# Nanobody design against a DUF2283 domain-containing protein from the Asgard group

Target sequence: MNISYDRVADALYIKFSNENIAESDEISDGIILDYNKDGKIIGIEILNYSKRNIDLNKLIMLHEEEIVAEVAVCR

Starting nanobody (the binder, numbered sequentially): QVQLQESGGGLVQAGGSLRLSCAASGQTDSINSMGWFRQAPGKEREFVALIRLSGGTTYYADSVQGRFTISRDNAETTVYLQMNSLKPEDTAVYYCAANTRPVLTNPNDVDYWGQGTQVTVSS

Folding the sequences together gives this model.
């Protein structure tokens, strides 16, 4: 798992795999899921990150499916 | 592996418009974002605009927000920068960039660069 933050875009990216992104879905405002060709989630983009109350220390202790569930309820 | 070819630069008067194009070729399957950076003489290369290839989300530097529009051709790996209301401060070499990351504005982390196209805005 690789986590990066782009300050200018105010975007956090959580990368689970080096596979190619085949499809993306914005599941809520500013939360984008990236999928491989088999429909597996391989990355998450979080826009307006600095304005959200996301506990990154909590996220890094979770499994991928738990991270997706946790981020999916964020506004 | 990935080649970027810019076109559309030139000389224009302040208040004018230009449209830049960038075509990507080669092994483009791993490219997840494309965009534009610029470098004025004596200055560092700076972010201008980026488009996420999957989903189409766009990102702009504050200095160009509302004046510049990045877009892409759905059928090809080609992006465009429509530059309106140009100012002398927009004078720079404009570089196309392509990245394996879907969001990237730091020029030091860009995976592929074009050769650049000169844009000159006269007062």
């Amino acid at each position: 798992m690789n986590i990066s933050y782009d300050r200018v875009a105010d975007a956090l990216y959580i990368k689970f795999s080096n596979e190619n992104i085949a499809e993306s879905d914005e599941i809520s405002d500013g939360i984008i899921l990236d999928y491989n060709k088999d429909g597996k989630i391989i990355g998450i983009e979080i826009l307006n990150y600095s304005k959200r109350n996301i506990d990154l220390n909590k996220l890094i202790m979770l499994h991928e499916e738990e991270i997706v569930a946790e981020v999916a309820v964020c506004r | 592996q990935v080649q970027l070819q810019e076109s559309g630069g030139g000389l224009v008067q302040a208040g004018g418009s230009l449209r830049l194009s960038c075509a990507a070729s080669g092994q483009t399957d791993s490219i997840n974002s494309m965009g534009w950076f610029r470098q004025a003489p004596g200055k560092e290369r700076e972010f201008v605009a980026l488009i996420r290839l999957s989903g189409g989300t766009t990102y702009y530097a504050d200095s160009v927000q509302g004046r510049f529009t990045i877009s892409r051709d759905n059928a090809e790996t080609t992006v465009y920068l429509q530059m309106n209301s140009l100012k002398p401060e927009d004078t720079a070499v404009y570089y196309c960039a392509a990245n394996t990351r879907p969001v990237l504005t730091n020029p030091n982390d860009v995976d592929y660069w074009g050769q650049g196209t000169q844009v000159t805005v006269s007062s």

Every structure and effect on binding here comes from computer prediction, and none has been measured.

## Design 1: Ser30→Gln, Pro102→Met, Leu104→Asn, Thr105→Arg

In CDR3, Pro102 rests on target Tyr13, while Thr105 hydrogen-bonds to target Asp6 and packs against Val8. Leu104 and CDR1's Ser30 only graze the target. This combination is expected to be a much weaker binder than the start, and no reliable pose emerges. Arginine may be too long for threonine's place, though any of the changes could be responsible.

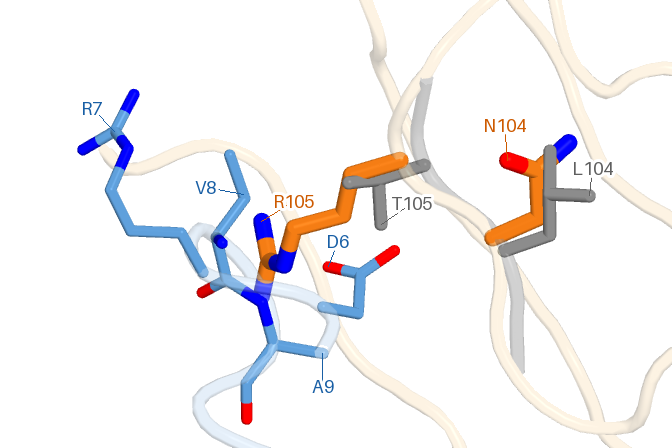
Thr105→Arg and Leu104→Asn overlaid on the earlier pose near Asp6 and Val8, with old side chains gray, new ones orange and target residues blue. Here and below, any dashes link polar atoms that lie close in one sampled model; the text goes by what most predictions agree on, which may be fewer bonds.

## Design 2: Pro102→Val

Only the proline lying against target Tyr13 changes. The swap is predicted to be beneficial and becomes the running best. Valine packs on the same tyrosine, so the contacts don't explain the gain; freeing the loop from proline's ring is one possibility.

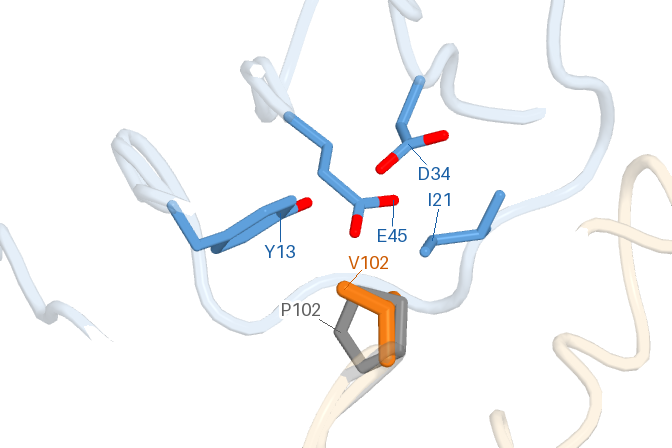
Pro102→Val beside target Tyr13.

## Design 3: Ser54→His

Ser54 in CDR2 hydrogen-bonds to the backbone and side chain of target Ser24. Histidine is predicted to be neutral, so serine stays. The ring packs on target Ile21 and bonds to its backbone, apparently an even trade.

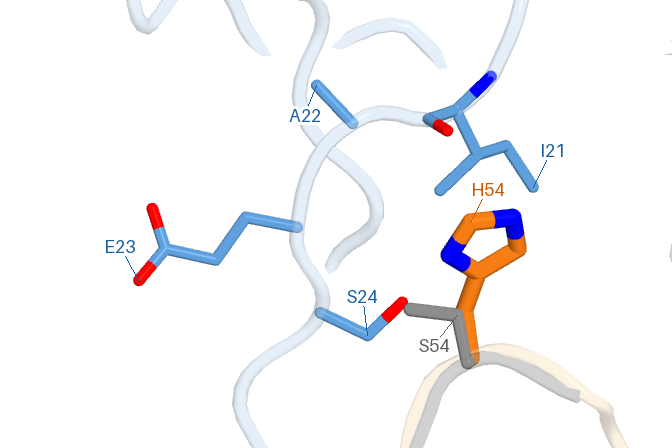
Ser54→His near target Ile21 and Ser24.

## Design 4: Asp29→Gly, Ser30→Arg, Arg52→Phe, Thr57→Asn

Arg52 in CDR2 forms salt bridges with target Asp34 and Glu45 and a hydrogen bond with Ser24. The other three binder residues are peripheral. Together the changes are expected to reduce affinity sharply, with no dependable binding geometry. Removing the positive charge that faces those acids is the likeliest cause.

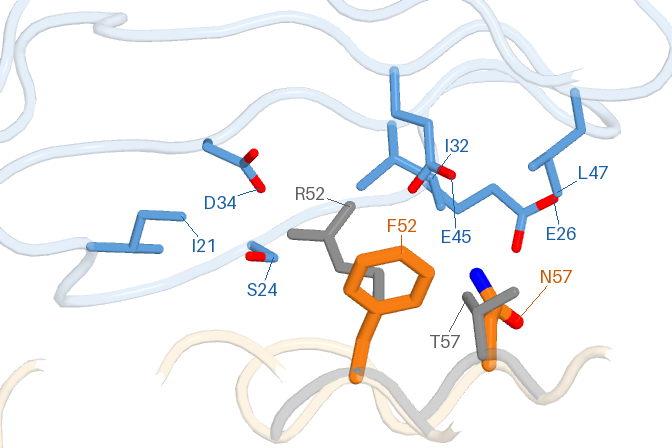
Arg52→Phe and Thr57→Asn overlaid on the earlier pose near target Asp34, Glu45 and Ile32.

## Design 5: Tyr59→Phe

Tyr59 in CDR2 lies against target Ala9 and Leu47 and hydrogen-bonds to Glu45. Deleting its hydroxyl is predicted to diminish binding greatly, and the complex cannot be placed with confidence. In this background, the bond to Glu45 seems to matter.

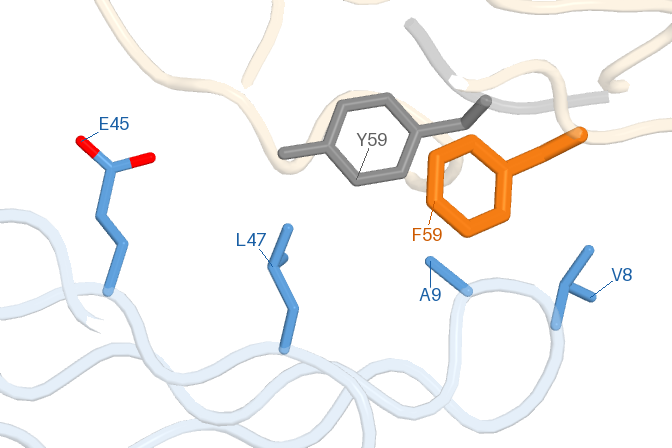
Tyr59→Phe near target Ala9, Glu45 and Leu47.

## Design 6: Asn32→Gln, Arg52→Asp, Leu104→Lys, Thr105→Glu

Asn32 in CDR1 packs on target Ile21, Arg52 pairs with Asp34 and Glu45, Leu104 brushes Asp6, and Thr105 bonds to it. The variant is expected to be a far weaker binder, and its pose is uncertain. Both new acids would face target carboxylates, so repulsion is a plausible reason.

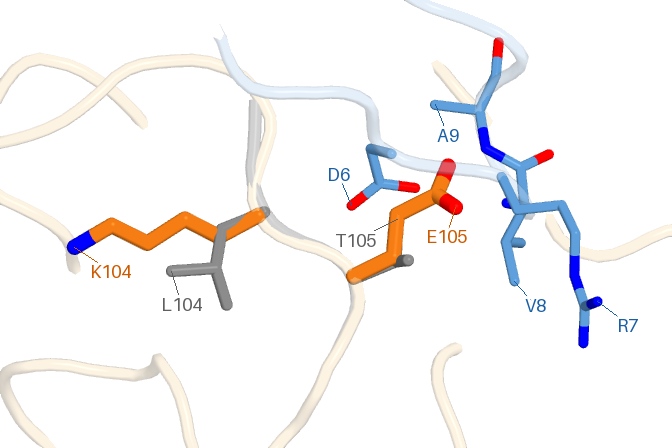
Thr105→Glu and Leu104→Lys overlaid on the earlier pose near target Asp6 and Val8.

## Design 7: Asp29→Ser, Gly55→Leu, Thr57→Leu, Tyr59→Leu

Binder Asp29, Gly55 and Thr57 make only glancing contact, whereas Tyr59 engages target Ala9, Glu45 and Leu47. The set is predicted to be strongly deleterious and gives no trustworthy pose. Leucine at 59 lacks both ring and hydroxyl, which may be enough to account for that.

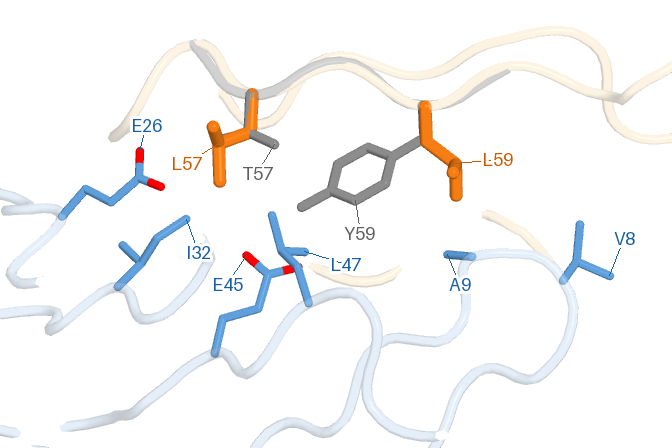
Tyr59→Leu and Thr57→Leu overlaid on the earlier pose near target Glu45, Leu47 and Ile32.

## Design 8: Asp29→Gln, Ser54→Phe, Thr57→Arg, Val103→Thr

Binder Asp29 skims target Asn20, Ser54 bonds to Ser24, Thr57 just reaches Ile32 and Leu47, and Val103 packs on Asp6 and Ala11. These changes are expected to enhance affinity, and all four enter the running best.

Arg57 forms salt bridges with target Glu26 and Asp29 and leans on Leu47. Phe54 covers target Ile21 and Ala22. Thr103 keeps the Ala11 contact and adds a hydrogen bond to Glu45, while Gln29 remains marginal. Matching acids with charge or a hydroxyl, and nonpolar surface with a ring, probably helps, but the contributions can't be separated.

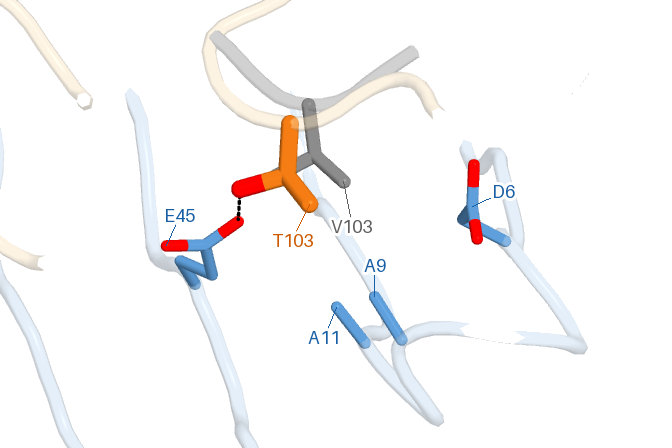
Val103→Thr among target Asp6, Ala11 and Glu45.

## Design 9: Tyr59→Phe, Leu104→Ser

Tyr59 still bonds to target Glu45 and packs on Leu47, and Leu104 hardly meets Asp6. The pair is predicted to boost binding and is carried forward.

Phe59 packs on target Ala9 and Leu47, and Ser104 stays at the fringe. Why the contrast with design 5? Perhaps Thr103 now supplies Glu45 with a hydroxyl, making tyrosine's dispensable. Ser104 or the other intervening changes could also be responsible.

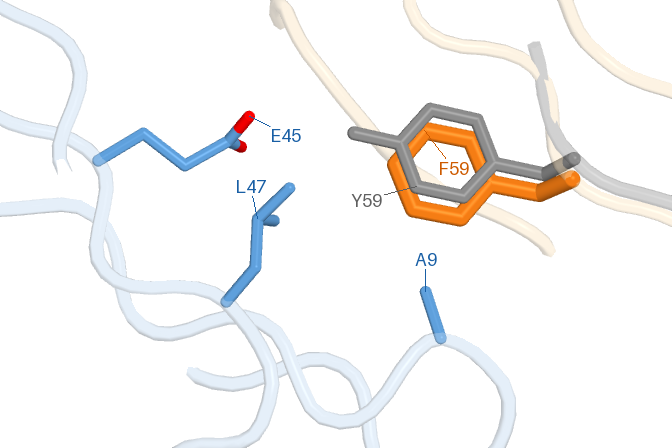
Tyr59→Phe beside target Ala9, Glu45 and Leu47.

## Design 10: Arg52→Asp, Arg57→Pro, Arg101→Lys, Thr105→Ala

Arg52 and Arg57 pair with target acids, Thr105 bonds to Asp6, and Arg101 only grazes Ser4. Affinity is expected to be greatly reduced, and no convincing complex forms. The changes remove the side chains that complement much of the target's acidic surface, which likely explains the loss.

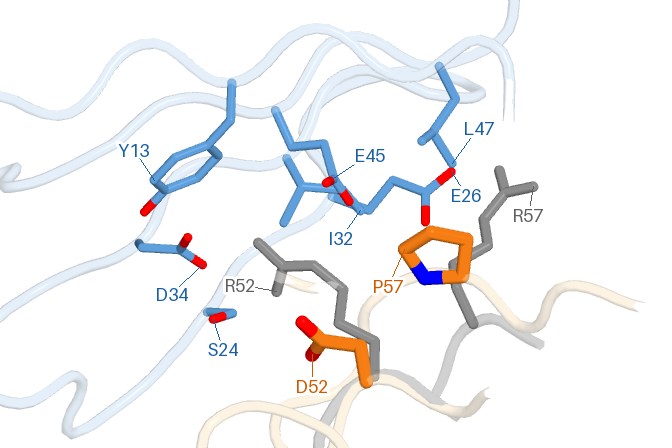
Arg57→Pro and Arg52→Asp overlaid on the earlier pose near target Glu26, Asp34 and Glu45.

## Design 11: Phe59→Tyr, Val102→Tyr, Asn106→Asp, Asn108→Asp

Phe59 contacts target Ala9 and Leu47, and Val102 contacts Tyr13. Asn106 brushes Asp6, while Asn108 has no lasting partner. This design is predicted to be highly deleterious. Tyr59 regains the Glu45 bond but leaves Ala9, Tyr102 still meets Tyr13, and the aspartates add no contacts. That hardly explains so large a drop; extra negative charge near an acidic target may contribute.

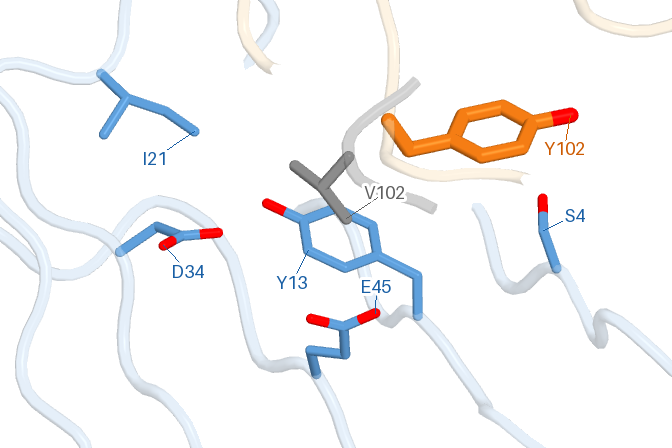
Val102→Tyr near target Tyr13 and Ile21.

## Design 12: Ser30→Pro, Phe54→Thr

Ser30 sits at the edge by target Asn20, and Phe54 covers Ile21 and Ala22. The result is expected to be a much weaker binder. The nanobody shifts, placing Pro30 on target Ala22 and Thr54 on Ser24 and Asp25. Despite some new contacts, Asn32 loses target Ile21 and Arg52 loses its Ser24 bond. Since a small serine served at 54 earlier, proline may share the blame.

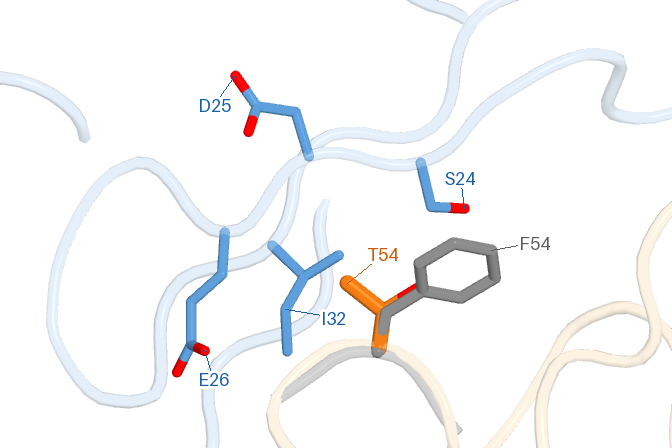
Phe54→Thr near target Ser24 and Asp25, with the old binder overlaid on the new pose.

## Design 13: Asn32→Val, Arg57→Gln, Phe59→Trp, Thr105→Tyr

Asn32 touches target Ile21, Arg57 pairs with Glu26 and Asp29, Phe59 lies on Ala9 and Leu47, and Thr105 holds Asp6 and Val8. Replacing them is predicted to diminish binding severely, leaving the pose unresolved. Lost salt bridges and crowding by the larger rings are both plausible causes.

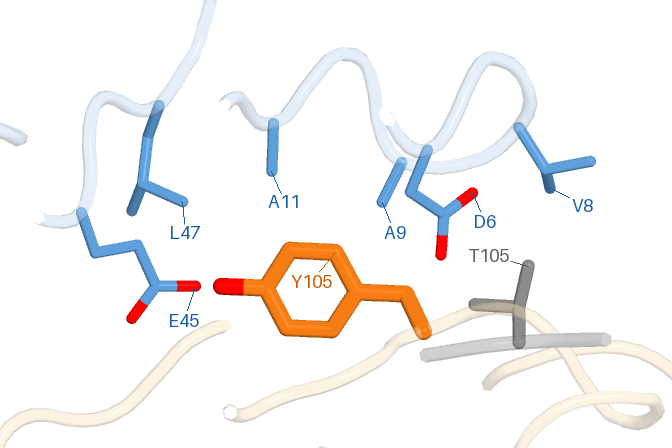
Thr105→Tyr near target Asp6, Val8 and Ala9.

## Design 14: Gly55→Arg, Thr105→Val

Gly55 barely reaches target Ser24, while Thr105 bonds to Asp6 through both backbone and hydroxyl. The pair is expected to reduce affinity. Arg55 packs on target Glu26 and Ile32. Val105 keeps the backbone bond and touches Val8 and Ala9, but has no hydroxyl to offer. Ser104 bonds to target Asp6 instead, binder Asp109 moves near that like charge, and Phe59 loses Ala9. This suggests that threonine's hydroxyl helps organize the loop, although Arg55 may also cost something.

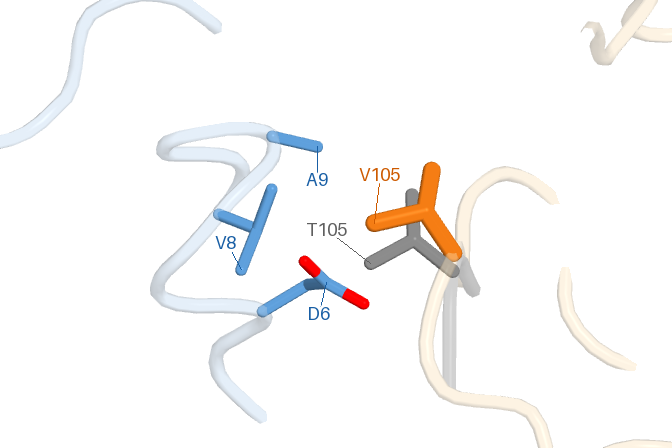
Thr105→Val beside target Asp6, Val8 and Ala9.

## Design 15: Gly55→Lys, Arg57→Thr

Gly55 makes little contact, whereas Arg57 pairs with target Glu26 and Asp29 and packs on Leu47. Moving the charge is predicted to be deleterious. Lys55 takes over both acids, but Thr57 finds no steady partner and the pose shifts. Arg52 gains target Glu26 and Leu47 while losing Ser24 and Ile32, and Asn32 trades Ile21 for Ser24. Reaching these acids from 55 seems to pull the binder out of register.

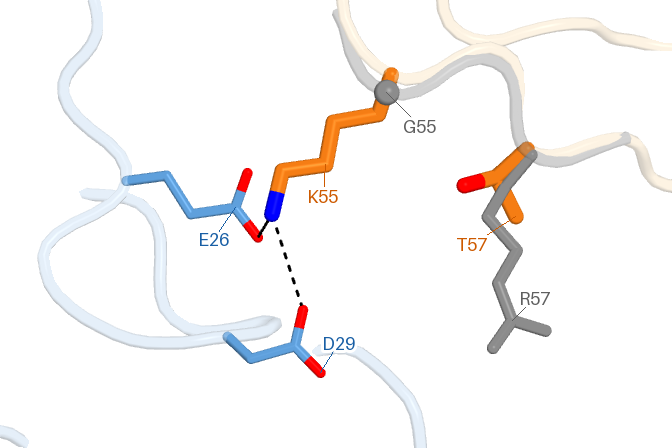
Arg57→Thr and Gly55→Lys near target Glu26 and Asp29, with the old binder overlaid on the new pose.

## Design 16: Arg52→Lys

Arg52 bridges target Asp34 and Glu45, bonds to Ser24 and packs on Ile32. Lysine keeps the charge, yet is expected to give a far weaker binder. Only the Glu45 salt bridge survives. Arginine's broad, flat guanidinium group can probably span partners that a single amine cannot.

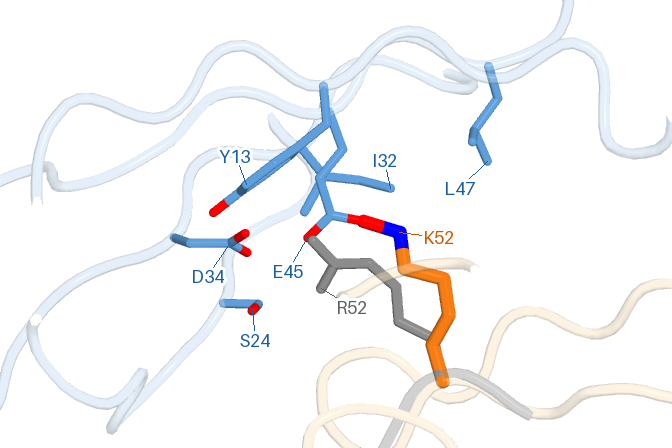
Arg52→Lys among target Ser24, Ile32, Asp34 and Glu45.

## The overall best and what the target wants

Design 9 is the overall best, expected to be a much stronger binder than the start, with a confidently modelled interface. It carries Asp29→Gln, Ser54→Phe, Thr57→Arg, Tyr59→Phe, Pro102→Val, Val103→Thr and Leu104→Ser.

Final sequence: QVQLQESGGGLVQAGGSLRLSCAASGQTQSINSMGWFRQAPGKEREFVALIRLFGGRTFYADSVQGRFTISRDNAETTVYLQMNSLKPEDTAVYYCAANTRVTSTNPNDVDYWGQGTQVTVSS

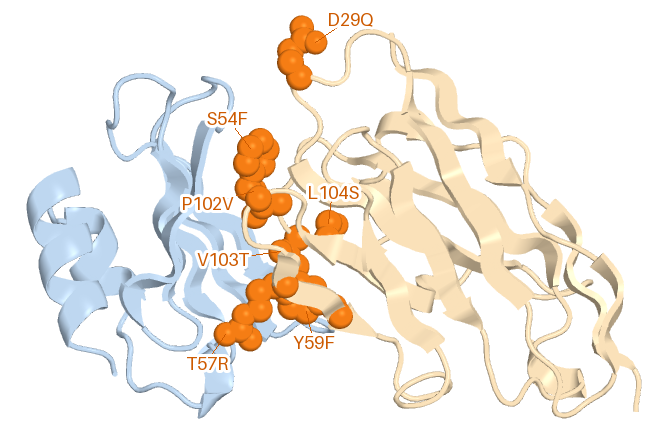
The final complex, with the target pale blue, the binder pale orange and side chains that differ from the start as orange spheres.

The predictions favor a binder that meets the target's acids with well-placed arginines and hydroxyls. The clearest requirement is arginine at 52, facing target Asp34 and Glu45. Changes made in groups also support arginine at 57 for target Glu26 and Asp29, threonine at 103 for Glu45, and threonine at 105 for Asp6.

Around these, the favored packing puts Val102 on target Tyr13, Asn32 on Ile21, Phe54 on Ile21 and Ala22, and Phe59 on Ala9 and Leu47. Position 59 depends on context: tyrosine is preferred early, and phenylalanine succeeds only in the later background that includes Thr103 and Ser104.

Avoid replacing Arg52, even with lysine. Designs that add acids, replace Thr105 or give Gly55 a long side chain are also predicted to bind less well, though each of those changes comes with others.